Designing a minibinder against ATP synthase subunit delta

The target was the delta subunit of ATP synthase from an Acidobacteriota bacterium, or possibly one domain of it. Its site was a helical surface with a hydrophobic middle and charged edges.

Target sequence: MTSAVTRRYARALADVALEERRADQVLGELQTVRQLLIDYPQLFEALTNPALPFARKRTILEAVAPRIPVSHTTLNFLLVLLRAARLGQFEQVLEAYQMALDESRGVVRGTVSSAKSLDQLTQARLESMLTDRTGKTVSLSYVEDSSLIGGVKVQLGSTIFDGSIRAQLKQIKEQLKAE

The starting minibinder, 94 residues long: GNELPFLFEPEVRMAIFFLKAIFRDLPEYRDEFLDELEEFFEEVEEEGLSLKEFLEKLKKRIEKFFEKYPGELEEPKKEFEEMMEVFLEKIEEQ

The two are predicted to dock like this:
């Protein structure tokens, strides 16, 4: 999935940003950069073009940076990615940064997919169970997926659980014990 | 002495945290690396270096350390060199 070097760049950025008490600001800046690259495919093509020398790509990026805008910390990070030819993997970079923050903050992030929306009581029970079992703050997003014939799919980190909510909670519990 | 050159400069901070991330992944080299880094800081403390000179010397010292272990530290060495090249080029334009 995400390469070791991308995880290291993201961890370094997260540590700097946390020490500066700017971790959420930097996250927002990276999300804005992501959207900019989606909205302006010519910019993305120029910054990822192997035929352009780094100096040209750097000039382009530095011309755009004030319009985003980005902090010095974020700009330095983007220049490092650009030099390493990793800007084309920006979605993976953003994911790695979020994961580094989650690790530092004791957060476990997951997605709950269901054919029909879960009521608030069921959501609260699921979140409470996962919080109790992990000893960490659990952040869940809830998605309706009408292609599910029934039941619930829970993804917690890279682990996918499918089945009834009760069976899913039992499986998550057993996997956490095995580790 | 009393001067830790440029520890608050954004480029130095990112470089130091990147090195910490490398040795979080490779803990068997961490103590030897920290000894090397401490020795480097002691050597440059009184030299009155510019930011550029400091980063150049840091890059050289860390490259020398990585070269002791070319099998395991070759990839981290390349990663660190790419980062330092960006920072040195940026500083030279200023």

Every structure and binding outcome here came from computation, and none was measured.

Binder helix 1 lay along the target from Arg8 to Glu20, while helix 4 covered target Val5, Tyr9 and the stretch from Asn76 to Arg83. Each trial changed the best binder so far, called the baseline, and only improvements were carried forward.

Trial 1 was Ile22Arg/Lys90Met. Ile22 in helix 1 had grazed target Arg8, and Lys90 in helix 4 had hydrogen bonded to target Asn76. The result was a large predicted loss. No reliable complex emerged, perhaps because the new arginine put positive charge beside target Arg8.

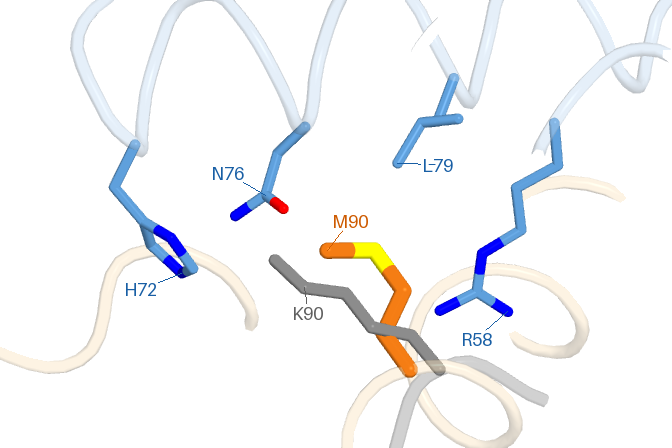
Lys90Met near target Arg58, His72, Asn76 and Leu79, with the old side chain gray, the new one orange and target residues blue. Only one of the repeated predictions is pictured each time, with dashes for its possible hydrogen bonds; the text follows the consensus of the predictions, so the two can differ.

Trial 2 made Phe18Tyr/Ile22Leu/Glu79Val. Phe18 had rested against target Arg8, Tyr9 and Ala12, with Ile22 nearby, while Glu79 had touched target Val5 and formed a salt bridge with Arg8. This variant was expected to be a much weaker binder. Its placement was uncertain, but burying a hydroxyl or removing the salt bridge could each have been costly.

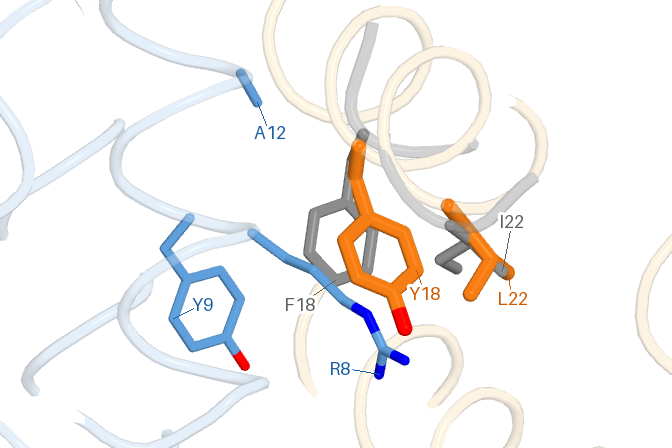
Phe18Tyr/Ile22Leu overlaid on the earlier pose, beside target Arg8, Tyr9 and Ala12.

In trial 3, Glu11Gln/Val86Ala/Glu89Asp altered two glutamates at the fringe of the interface and a valine nestled among target Leu79, Val80 and Arg83. A large predicted loss followed, with no dependable pose. Alanine may have been too small to fill the valine's hydrophobic niche.

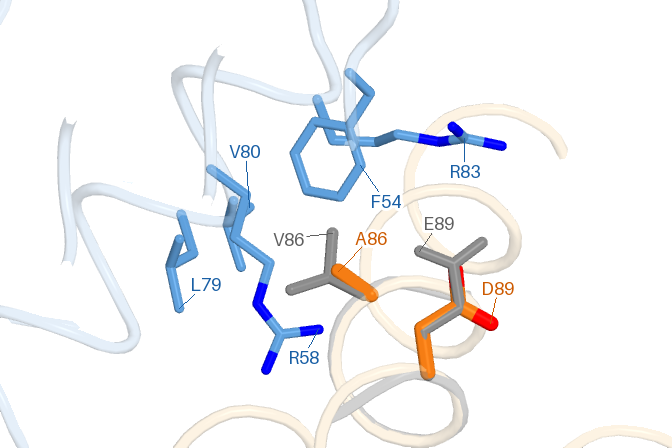
Val86Ala/Glu89Asp overlaid on the earlier pose, with target Phe54, Arg58, Leu79, Val80 and Arg83.

Trial 4, Met14Phe/Met83Phe, replaced one methionine touching target Leu13 and another touching target Tyr9 and Val80. Predicted binding fell sharply, and the binder could not be placed with confidence. Rigid rings may not have fitted where flexible chains had.

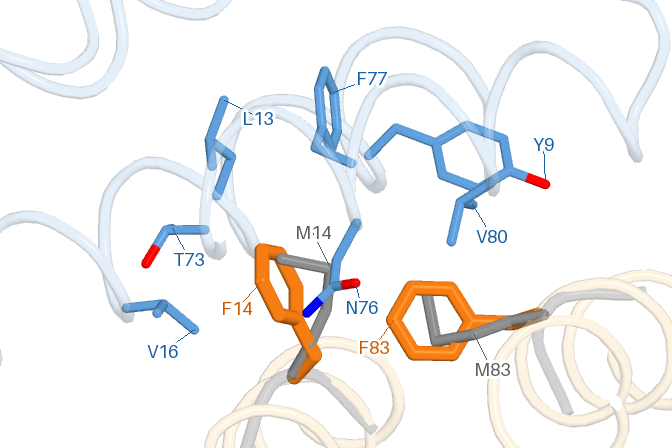
Met14Phe/Met83Phe among target Tyr9, Leu13, Phe77 and Val80.

Trial 5 combined Arg13Ile/Pro76Gln/Glu79Thr. Arg13 had paired with target Glu19 and Glu20, and Glu79 with target Arg8, which Pro76 only brushed. The predicted loss was large and left no trustworthy complex. Removing charge pairs at both ends of that target helix was a plausible cause.

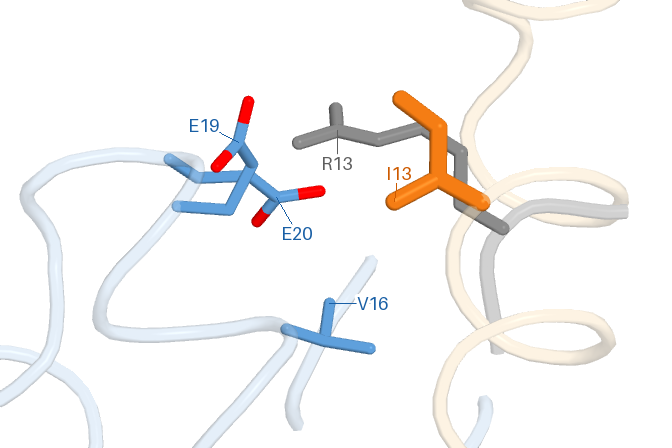
Arg13Ile beside target Val16, Glu19 and Glu20.

Trial 6, Met14Phe/Val86Glu, changed the side chains lying on target Leu13 and on target Leu79, Val80 and Arg83. Much weaker binding was predicted, without a settled pose. Glutamate would pay to shed its water against a hydrophobic patch, although the ring at 14 could also have contributed.

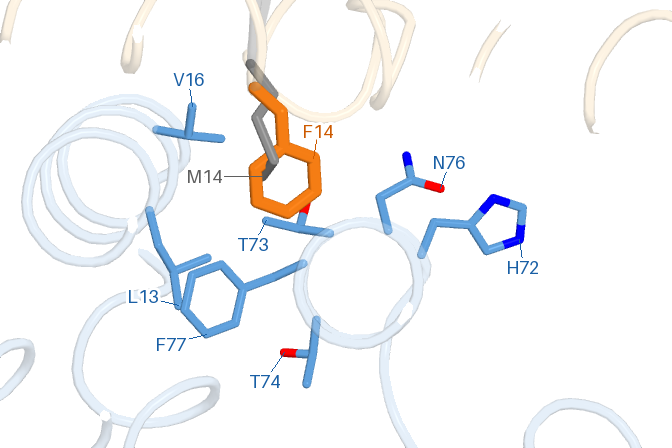
Met14Phe overlaid on the earlier pose, near target Leu13, Val16, Thr73 and Phe77.

Trial 7 was Phe17His/Leu26Phe. Phe17 had lain across target Ala12, Asp15, Val16 and Glu19, while Leu26, in a loop, had no steady partner. This brought a predicted gain and became the baseline. His17 kept that packing and added a hydrogen bond to target Glu19, Phe26 grazed target Arg8, and binder Glu89 gained a salt bridge to target Arg58. A polar ring probably suited this partly acidic patch, though neither change was tested alone.

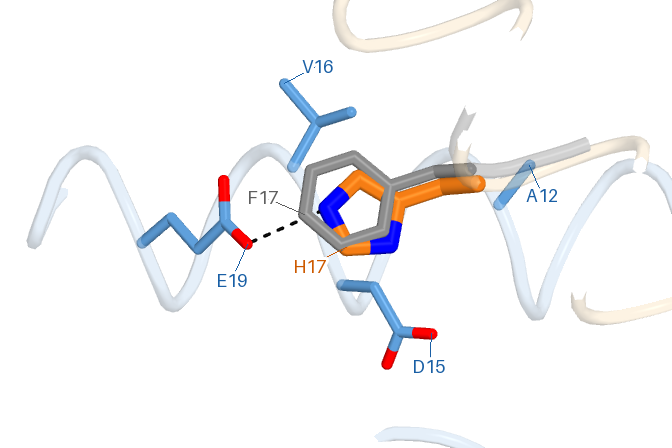
Phe17His against target Ala12, Asp15, Val16 and Glu19.

Trial 8 made Ala21Gln/Phe87Ala. Ala21 had sat against target Arg8 and Arg11, and Phe87 against target Asn76 and Val80. The pair produced a large predicted loss and no credible binding mode. Glutamine may have crowded a tight spot, while alanine may have left a hollow.

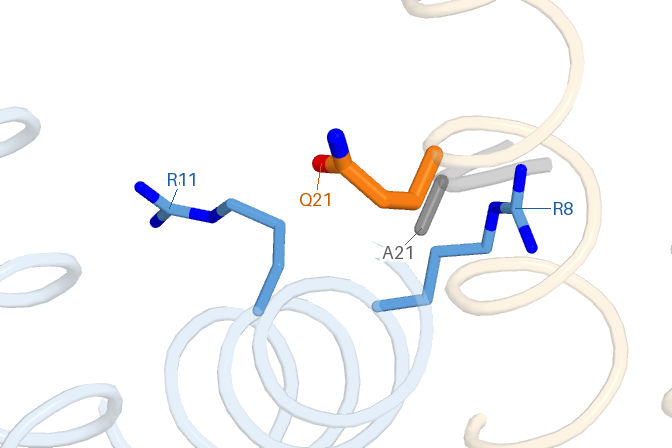
Ala21Gln beside target Arg8 and Arg11.

In trial 9, Met14Arg/His17Asn/Val86Gly replaced the methionine now touching target Phe77, the histidine bonded to target Glu19 and the valine on target Leu79 and Val80. The variant was expected to be a far weaker binder. Its pose was unresolved, plausibly because it lost packing on both helices and brought a charge into the hydrophobic middle.

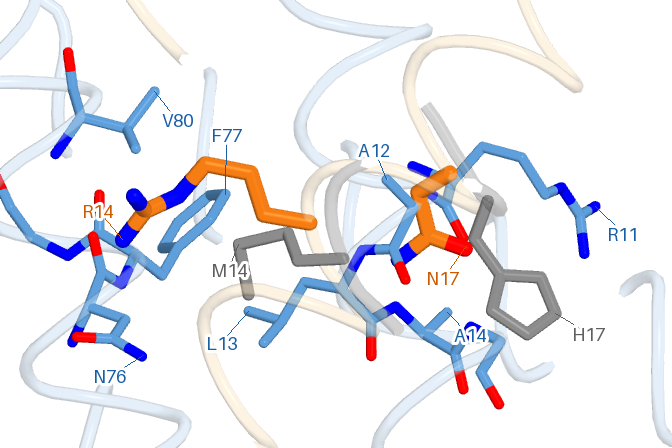
Met14Arg/His17Asn overlaid on the earlier pose, near target Ala12, Leu13, Asp15 and Phe77.

Trial 10, Glu89Thr/Lys90Pro, changed neighbours that had made a salt bridge to target Arg58 and a hydrogen bond to target Asn76. Predicted binding was essentially unchanged, so the baseline stayed. Thr89 formed a backbone hydrogen bond with target Arg58, which Pro90 just reached. This end of helix 4 seemed tolerant, even of a residue that usually disrupts helices.

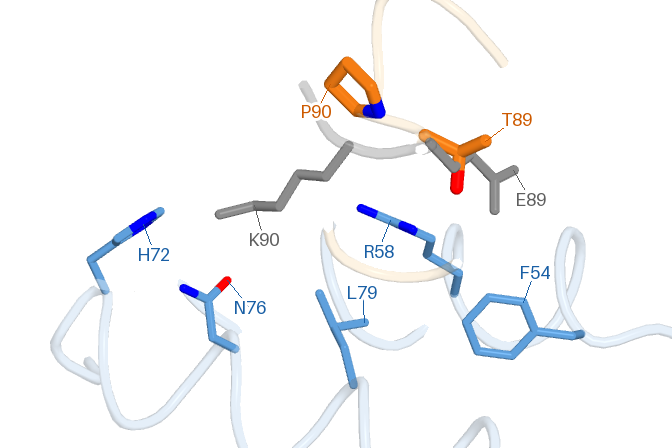
Glu89Thr/Lys90Pro near target Phe54, Arg58, Asn76 and Leu79.

Trial 11 was Pro10Leu/Arg24Tyr, at opposite ends of helix 1. Pro10 had touched target His72, and Arg24 had paired with target Glu103 while close to target Arg11. A large predicted loss resulted. Leu10 reached target Val16, His72, Thr73 and Asn76, but Tyr24 found no steady partner. The added packing may not have repaid the lost salt bridge.

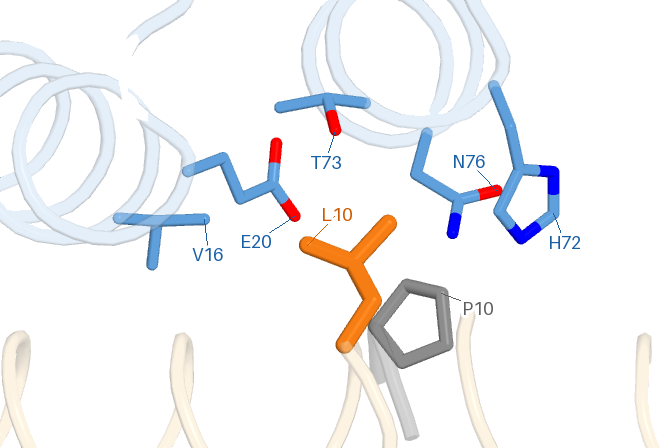
Pro10Leu among target Val16, His72, Thr73 and Asn76.

Trial 12, Phe8Gly/Lys90Pro, replaced a loop residue with no steady target contact and the lysine bonded to target Asn76. It was expected to be a stronger binder and became the baseline. Neither new residue held a contact, and binder Glu93 lost its salt bridge to target Arg58, so the contacts did not explain the gain.

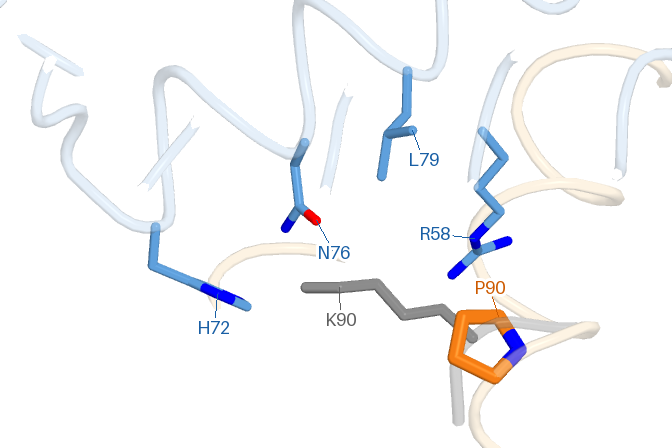
Lys90Pro near target Arg58, His72, Asn76 and Leu79.

Trial 13, Ala21Gly/Glu85Asp, shortened the alanine against target Arg8 and Arg11 and the glutamate paired with target Arg83. The outcome was a predicted loss. Asp85 kept the salt bridge, whereas Gly21 scarcely met target Arg8. The missing methyl group, or glycine's poor helix propensity, seemed the likelier cause.

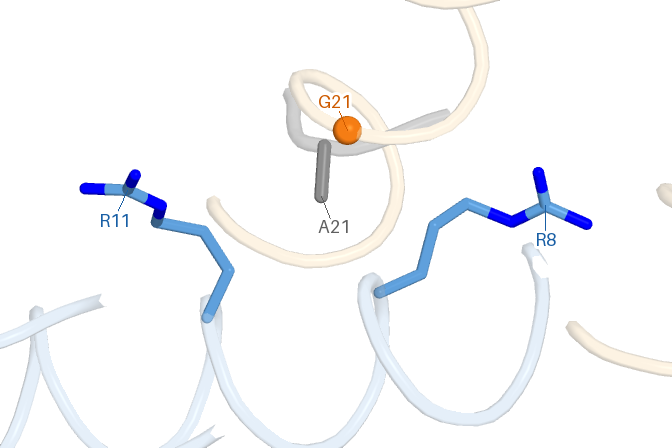
Ala21Gly beside target Arg8 and Arg11.

Trial 14 made Pro10Gln/Glu82Ser/Val86Ile, at residues touching target His72, Ala84 and the Leu79 patch, respectively. Predicted binding dropped steeply. Gln10 hydrogen bonded to target Glu20, Thr73 and Asn76, and Ile86 added target Phe54, but Ser82 made little contact. Binder His17 also came off target Val16, and Phe87 off target Asn76, so the new contacts may have disturbed the existing fit.

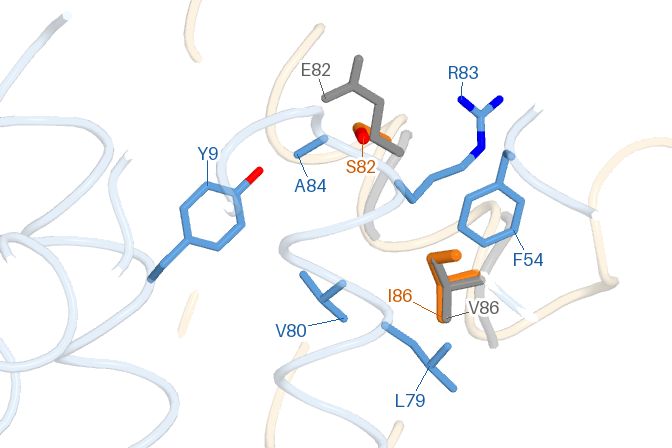
Glu82Ser/Val86Ile near target Phe54, Leu79, Val80, Arg83 and Ala84.

Trial 15 was Met14Phe/Glu79Met/Leu88Phe. Met14 had touched target Leu13 and Phe77, Glu79 had paired with target Arg8, and Leu88 had no steady partner. The predicted loss was large. Phe14 lay on target Val16 and Phe77, Met79 traded the salt bridge for packing, and Phe88 stayed unengaged. Binder His17, Phe18 and Ala21 all shed contacts, suggesting that helix 1 sat less snugly.

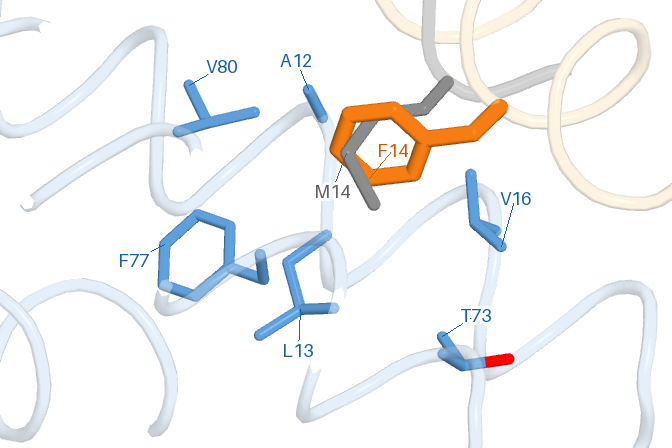
Met14Phe among target Leu13, Val16, Phe77 and Val80.

In trial 16, Phe18Gln/Glu79Lys/Glu82Asn replaced the ring and the acid beside target Arg8, plus the glutamate on target Ala84. This was expected to be a much weaker binder. It adopted a different pose, with Gln18 on target Val16, Lys79 paired with target Glu19 and Asn82 brushing target Arg8. Losing the ring and reversing the charge probably undid the original anchorage.

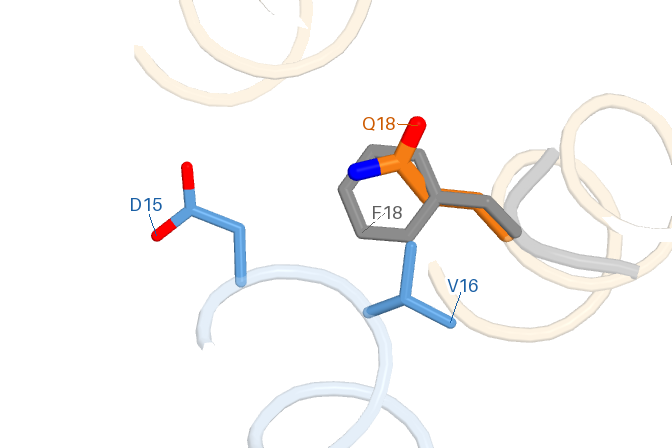
Phe18Gln near target Asp15 and Val16, with the old binder overlaid on the new pose.

Trial 17 combined His17Lys/Phe41Met/Phe87Leu. His17 had hydrogen bonded to target Asp15 and Glu19, Phe87 had covered target Asn76 and Val80, and Phe41 in helix 2 had no steady contact. A predicted loss followed. Lys17 formed a salt bridge with target Glu19, but binder Arg13 lost its own. Met41 stayed unengaged and Leu87 only skimmed target Asn76. The design apparently exchanged one charge pair for another while giving up aromatic packing.

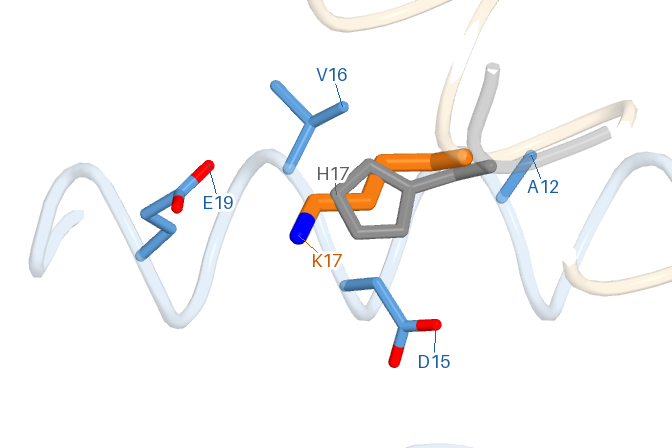
His17Lys against target Ala12, Asp15, Val16 and Glu19.

Trial 18, Ile62Met/Pro90Gln/Glu93Lys, changed one residue in helix 3 and two in helix 4, none then in steady contact with the target. It gave a predicted gain and was kept. Gln90 hydrogen bonded to target Arg58 and Asn76 and leaned on target Leu79. Lys93 paired with target Glu62, despite lying near Arg58, while Met62 remained off the interface. Binder Glu11 also gained hydrogen bonds to target His72 and Asn76. This added polar network was the likely reason, though no change was isolated.

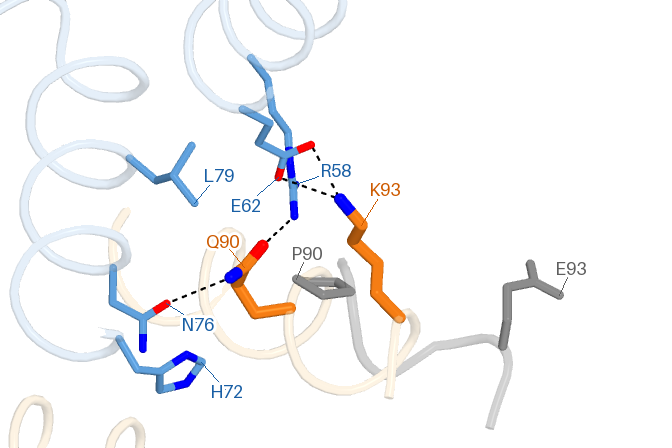
Pro90Gln/Glu93Lys near target Arg58, Glu62, Asn76 and Leu79.

That design was the best overall, and was expected to be a far stronger binder than the start, with a confidently predicted interface. It carried Phe8Gly/Phe17His/Leu26Phe/Ile62Met/Lys90Gln/Glu93Lys.

Final sequence: GNELPFLGEPEVRMAIHFLKAIFRDFPEYRDEFLDELEEFFEEVEEEGLSLKEFLEKLKKRMEKFFEKYPGELEEPKKEFEEMMEVFLEQIEKQ

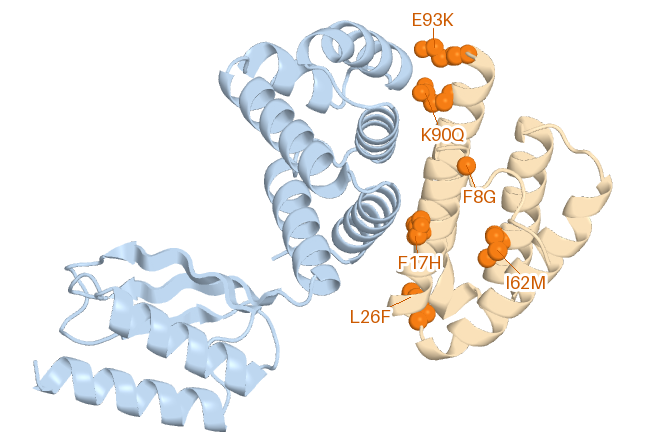
The final complex, with the target pale blue, the binder pale orange and side chains that differ from the start as orange spheres.

For this target, the predictions favored preserving the binder's hydrophobic centre: flexible methionines at 14 and 83, phenylalanines at 18 and 87, alanine at 21 and valine at 86. Around it they favored complementary charges, with Asp25 and Glu79 facing target Arg8, Arg13 facing target Glu20, Arg24 facing target Glu103, and Glu85 and Glu89 facing target Arg83 and Arg58. The best design also placed a polar ring at 17 by target Glu19, glutamine at 90 between target Arg58 and Asn76, and lysine at 93 by target Glu62.

Since changes came in groups, lessons about single positions remained inferences. Still, the predictions went against every variant that resized or charged the central residues, removed the acid at 79 or replaced Pro10, even when the new side chains touched more of the target.